Mutating a nanobody against a cyclic nucleotide-binding protein

The target is a cyclic nucleotide-binding domain-containing protein from Spirochaetota: MAQRVLLYKANERIIEAGKLESRMYIILEGVVEISLSDRQNSVVVAELKKGDFFGEISLFNNSPRSATVTAVQDVKLAYIDNIDQLKAFLMRNPAFAAKMVHILAQRLAKTDAILMGKVSELNRLKLTRDV

The starting binder is a 118-residue nanobody: QVQLQESGGGLVQPGGSLRLSCAASGSTLDDYRVGWYRQVPGKERELVATISSTDGARFADSARGRFTISRGNAKNTVYLQMNNLKPEDTAVYYCWSLKSGQYGPGTWGQGTQVTVSS

Co-folded model of the target and the binder:
Amino acid sequence: MAQRVLLYKANERIIEAGKLESRMYIILEGVVEISLSDRQNSVVVAELKKGDFFGEISLFNNSPRSATVTAVQDVKLAYIDNIDQLKAFLMRNPAFAAKMVHILAQRLAKTDAILMGKVSELNRLKLTRDV
Amino acid sequence: QVQLQESGGGLVQPGGSLRLSCAASGSTLDDYRVGWYRQVPGKERELVATISSTDGARFADSARGRFTISRGNAKNTVYLQMNNLKPEDTAVYYCWSLKSGQYGPGTWGQGTQVTVSS
Repeated sequence: MAQRVLLYKANERIIEAGKLESRMYIILEGVVEISLSDRQNSVVVAELKKGDFFGEISLFNNSPRSATVTAVQDVKLAYIDNIDQLKAFLMRNPAFAAKMVHILAQRLAKTDAILMGKVSELNRLKLTRDV
Repeated sequence: QVQLQESGGGLVQPGGSLRLSCAASGSTLDDYRVGWYRQVPGKERELVATISSTDGARFADSARGRFTISRGNAKNTVYLQMNNLKPEDTAVYYCWSLKSGQYGPGTWGQGTQVTVSS
């Protein structure tokens, strides 16, 4: 019944890395950026827009946020606080469920490609060192 | 897959202007987040300006009001217009891009030197 929607203005942080929060978000309008920080640097690793989602890893794993998410422009987000709410949402929205699986498969494939690149880099460095 | 080439750097006096270009090959940039970063020797790269895949522009405080970022008529080009340049703007400027909806480190260009000196 109640709509589960939040509004954020440009430059507002939606998720802060390291915090113990598990809320997942679905982008209804606008654009967000996802960044990773080490000590002194912040690196943007994704830009997501309408139809995308984020925060799902902490929802599934009950783990601290791995990344910071910031609104690039004014955004409108649906939110899901726990697995039971996610199940209910997906049952009502089977087209989104299919899209979510597709997106996760694409993200996994990109992660695998990055990993294979780093393995190849390591093997190249080992070969150079041994020669 | 996308390769980026920066151009338009050079030597300019304080108060002058430069227009940097970032040209992509292998793809267009119309569904990409594109950013300009700069690096002074001995320091980390810092963000200067970004343009989102939906053409929203954002600027670092040091650039706001002096710089603008735009896409060219050709879908493979992004520009950084730098006005009222100051000596502290001296750096190597890098173009960076990331396809919307994808996670990853993105793609960096080779960089172009900007020197602001009297």

The site centers on the target strands carrying Glu33, Ile34 and Ser42 through Leu48, flanked by loop residues such as Lys49 and Val72 and by helical Arg107, Lys110 and Ile114. The binder's CDR3 pairs with the Val45 to Glu47 stretch, backbone to backbone. Numbering is sequential along each chain and follows no antibody scheme. Nothing here is measured; every structure and effect is predicted.

When introduced into this binder, asparagine in place of Arg58 and arginine in place of Tyr103 greatly impair predicted binding. Arg58, in CDR2, normally forms a salt bridge with target Glu33 and a hydrogen bond with Asn11. Tyr103, in CDR3, rests against target Ile34, Ala46, Leu48 and Arg107. The variant has no reliable bound position. A positive charge probably suits that largely nonpolar patch poorly, though either mutation could be responsible.

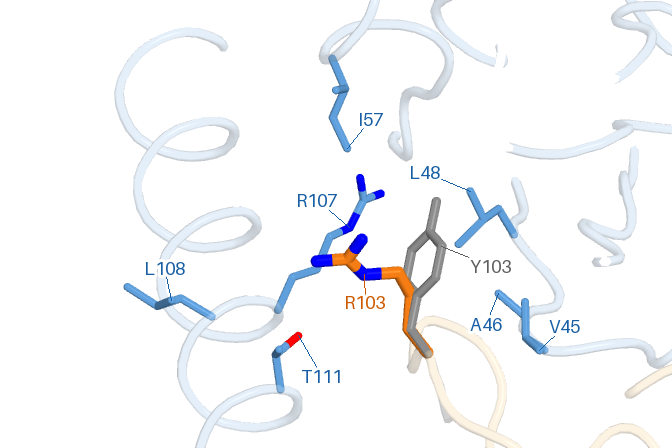
Arginine in place of Tyr103, overlaid on the earlier pose, with the old side chain gray, the new one orange and target residues including Ala46, Leu48 and Arg107 blue. Here and below, any dashes link polar atoms that lie close in one sampled model; the text follows the consensus of the predictions, so the two can differ.

The variant with alanine in place of Val34 is predicted to perform worse than the best design so far, still the starting sequence. This CDR1 valine has no steady target contact, yet the binder's placement becomes uncertain without it. The contacts do not explain why.

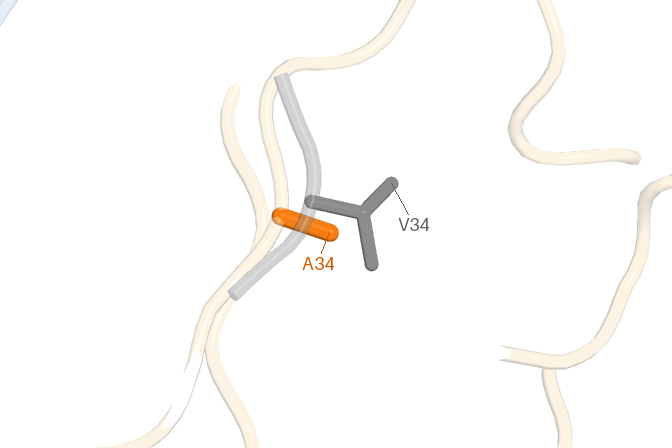
Alanine in place of Val34, with no target residue close enough to draw.

Alanine in place of Ser100 appears to impair modelled binding. This CDR3 serine only grazes target Glu47 and Lys49, but the variant has no dependable pose. The hydroxyl may help beside those charges or support the loop's shape.

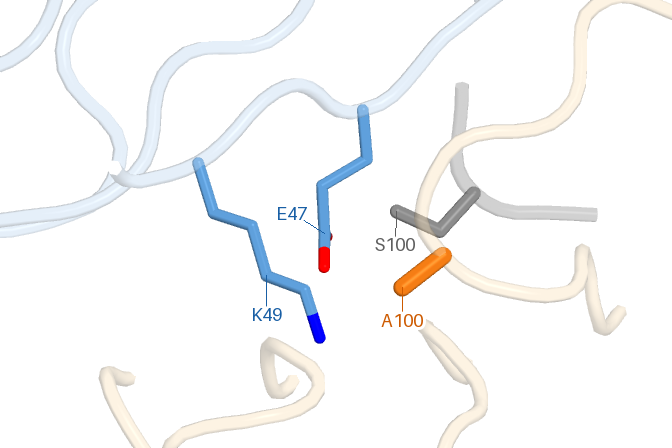
Alanine in place of Ser100, with target Glu47 and Lys49.

Introducing tryptophan in place of Gln102 and valine in place of Gly104 sharply weakens predicted binding. In the starting CDR3, Gln102 lightly touches the target strand and Lys110, while Gly104 makes a backbone hydrogen bond with target Val45. No clear binding mode remains, perhaps because added bulk disturbs the strand pairing.

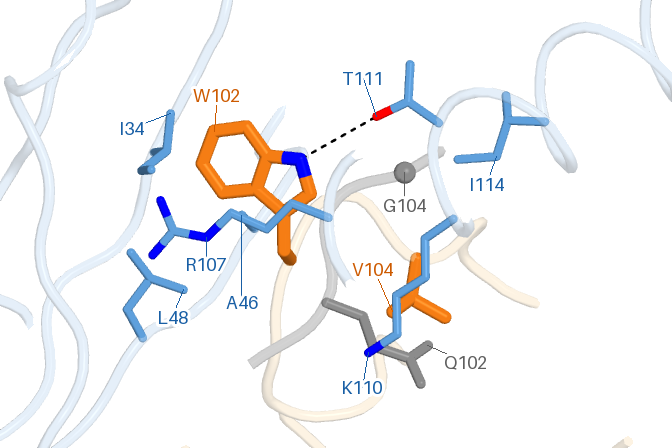
Tryptophan in place of Gln102 and valine in place of Gly104, with target Ala46, Arg107, Lys110 and Ile114.

With glycine in place of Ser100, the binder is expected to perform far worse than the best design so far. The light contact with target Glu47 and Lys49 gives way to an uncertain pose. Glycine may loosen the loop just before binder Gly101, which pairs with the backbone of target Glu47.

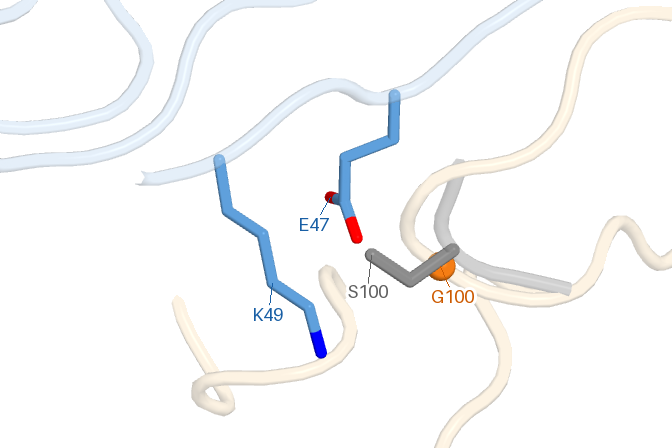
Glycine in place of Ser100, with target Glu47 and Lys49.

Serine in place of Asp31, together with tyrosine in place of Gln102, appears to impair computed binding severely. CDR1 loses the acid that pairs with target Lys49, and the binder cannot be placed reliably. The missing salt bridge is a plausible cause, but the new ring may also contribute.

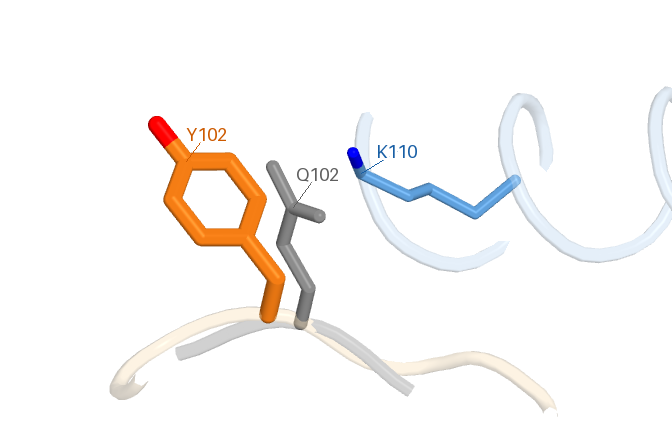
Tyrosine in place of Gln102, with target Lys110.

In this binder, lysine in place of Ser100 greatly impairs predicted binding. No convincing complex emerges. Repulsion from target Lys49 is possible, but uncharged replacements also hurt, which points toward the loss of serine itself.

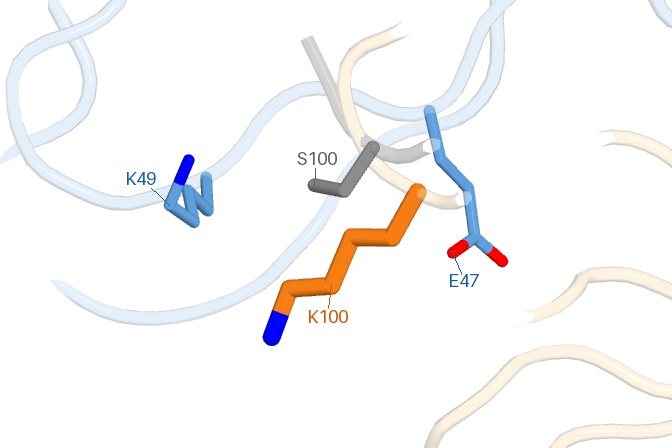
Lysine in place of Ser100, with target Glu47 and Lys49.

The variant with asparagine in place of Arg58 and leucine in place of Tyr103 is predicted to perform far worse than the best design so far. Leucine keeps a nonpolar group for the target patch around Ile34 and Leu48, yet the pose is again uncertain. Both this and the earlier Tyr103 variant lack the Arg58 salt bridge, so the two positions cannot be judged separately.

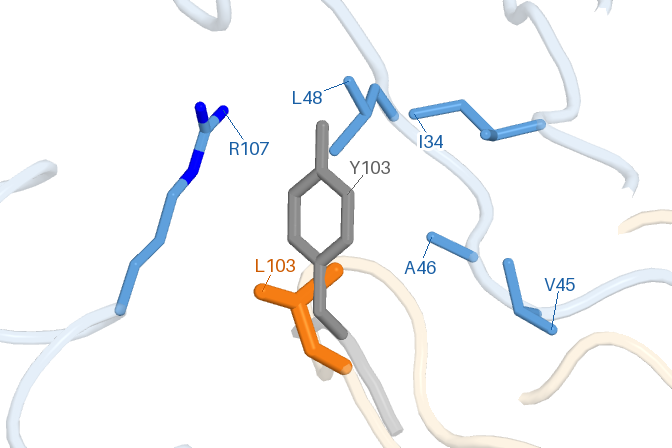
Leucine in place of Tyr103, with target Ile34, Ala46, Leu48 and Arg107.

Aspartate in place of Tyr103 and proline in place of Gly104 appear to weaken modelled binding drastically, leaving no trustworthy pose. Aspartate offers a charge where the ring met nonpolar target residues, and proline restricts the backbone that paired with target Val45. Either could be enough.

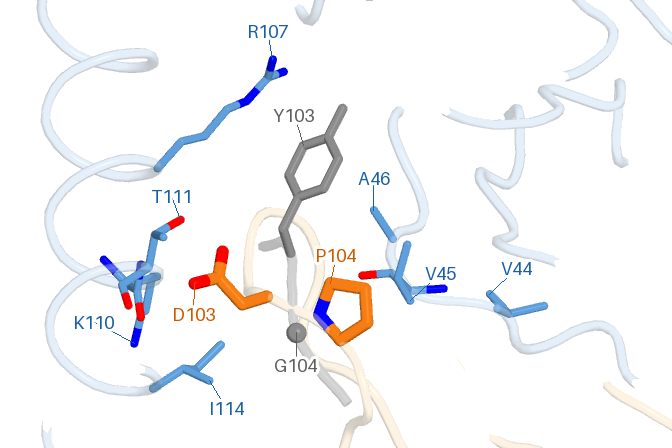
Aspartate in place of Tyr103 and proline in place of Gly104, overlaid on the earlier pose, with target Val45, Ala46, Arg107 and Ile114.

Putting isoleucine in place of Ser100 strongly impairs predicted binding, and the binder's position is again unresolved. Smaller, charged and branched replacements all lose ground, suggesting that serine's compact polar side chain matters more than its faint contacts imply.

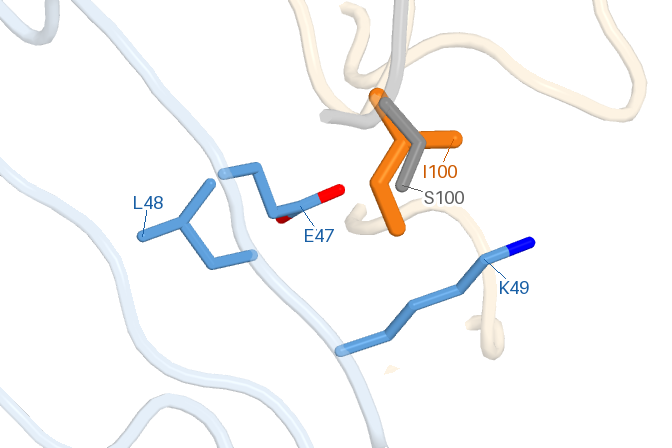
Isoleucine in place of Ser100, with target Glu47, Leu48 and Lys49.

The variant with alanine in place of Arg33 and valine in place of Leu98 is predicted to perform on par with the best design so far, and is not kept. In CDR1, Ala33 still lies against target Glu47 but gives up salt bridges to it and Glu33. In CDR3, Val98 only brushes the strand where leucine covered target Val45 and Ala46. New contacts may compensate: binder Tyr37 meets target Val43 and hydrogen-bonds to the Val44 backbone, while binder Thr50 hydrogen-bonds to target Glu33.

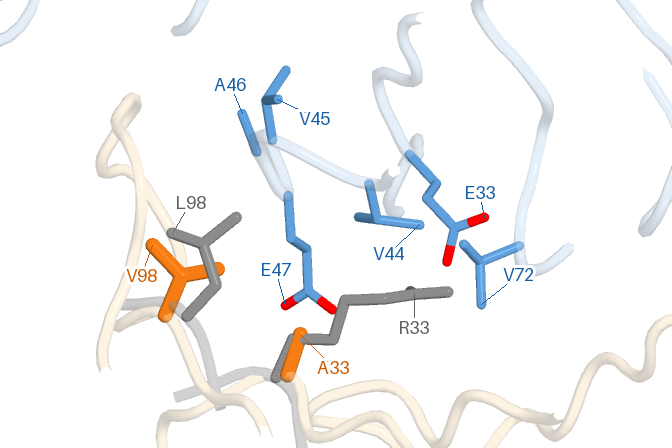
Alanine in place of Arg33 and valine in place of Leu98, with target Glu33 and Val44 through Glu47.

Arginine in place of both Ser53 and Gly104 appears to impair computed binding greatly. Ser53, in CDR2, normally holds target Glu47 through backbone and side-chain hydrogen bonds. The variant finds no clear pose, possibly because long side chains crowd places where small residues approach the target closely.

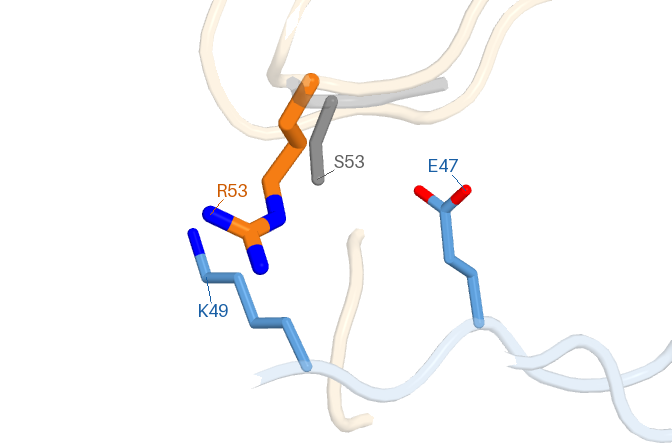
Arginine in place of Ser53, overlaid on the earlier pose, with target Glu47 and Lys49.

When introduced together, methionine in place of Asp31 and glycine in place of Thr54 sharply reduce predicted binding. They remove the charge facing target Lys49 and a CDR2 side chain that touches target Val31 and hydrogen-bonds to Gln73. Either loss could explain why no reliable complex forms.

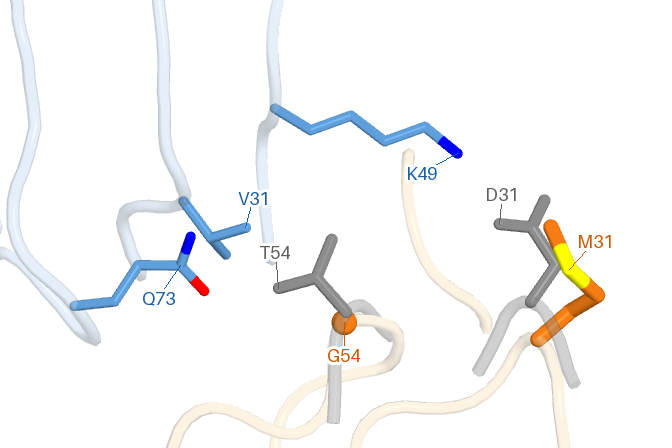
Methionine in place of Asp31 and glycine in place of Thr54, with target Val31, Lys49 and Gln73.

The variant with tyrosine in place of Ser52 and glutamate in place of Gln102 is predicted to outperform the best design so far. Both original residues only skim the target. Now Tyr52, in CDR2, lies against target Glu47 and Val72, and Glu102 forms a salt bridge with target Lys110. Better packing, charge pairing or both may account for the gain, and both mutations are carried forward.

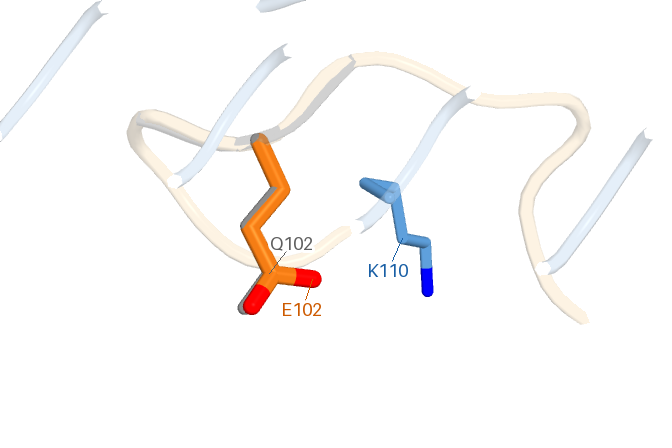
Glutamate in place of Gln102, with target Lys110.

On that background, isoleucine in place of Arg33 appears to improve modelled binding, and is kept. Ile33 stays against target Glu47 but loses arginine's salt bridges and its contact with target Val44. Binder Tyr37 gains a hydrogen bond to that valine's backbone, and binder Tyr52 shifts from target Glu47 to Glu33, hydrogen-bonding there. Binder Thr54 loses its bond to target Gln73, and binder Leu98 its packing on target Val45. As with alanine, a shorter residue at 33 may let neighbors engage the target.

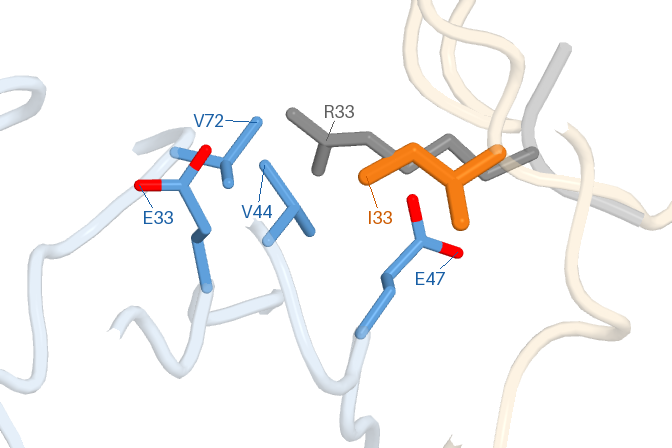
Isoleucine in place of Arg33, with target Glu33, Val44, Glu47 and Val72.

When introduced into this design, alanine in place of Val34 and serine in place of Tyr52 improve predicted binding, and both are kept. Ala34 has no steady target contact, and the restored serine gives up tyrosine's hold on target Glu33 and Val72. Binder Ile33 and Thr50 now engage target Glu33, and binder Thr54 regains target Gln73, though binder Arg58 loses a hydrogen bond to the target's Ala71 backbone. Removing the ring may make room around target Glu33. Ala34 hurt on its own earlier, so its effect either depends on context or is outweighed here.

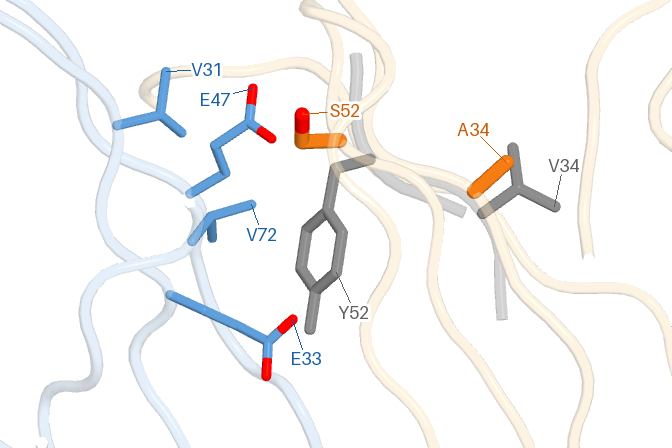
Alanine in place of Val34 and serine in place of Tyr52, with target Val31, Glu33, Glu47 and Val72.

That variant is the best overall, with a confidently modelled interface and far better predicted binding than the start. Its net changes are Ile33, Ala34 and Glu102: QVQLQESGGGLVQPGGSLRLSCAASGSTLDDYIAGWYRQVPGKERELVATISSTDGARFADSARGRFTISRGNAKNTVYLQMNNLKPEDTAVYYCWSLKSGEYGPGTWGQGTQVTVSS

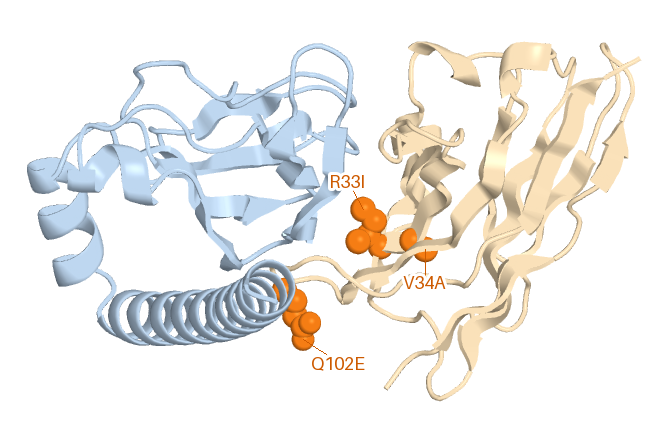
The whole final complex, with the target pale blue, the binder pale orange and the side chains that differ from the start as orange spheres.

The predictions favor a binder whose CDR3 pairs with the target strand through Gly101 and Gly104, with serine at 100. Nonpolar packing surrounds that pairing: binder Trp96 and Leu98 cover target Val44 and Val45, framework Tyr37 meets target Val43, and the binder's Tyr103 ring sits on the target's Ile34, Ala46 and Leu48 patch.

The favored design also matches charges, with acids at 31 and 102 facing target Lys49 and Lys110, and arginine at 58 facing target Glu33. Small hydroxyl residues at binder positions 50, 53 and 54 supply hydrogen bonds, and isoleucine is preferred to arginine at 33 despite the nearby acids. The predictions argue against replacing binder Ser100. Less certainly, because those mutations come in pairs, they also disfavor adding a side chain at 104 or giving up binder Asp31, Ser53, Thr54, Arg58 or Tyr103.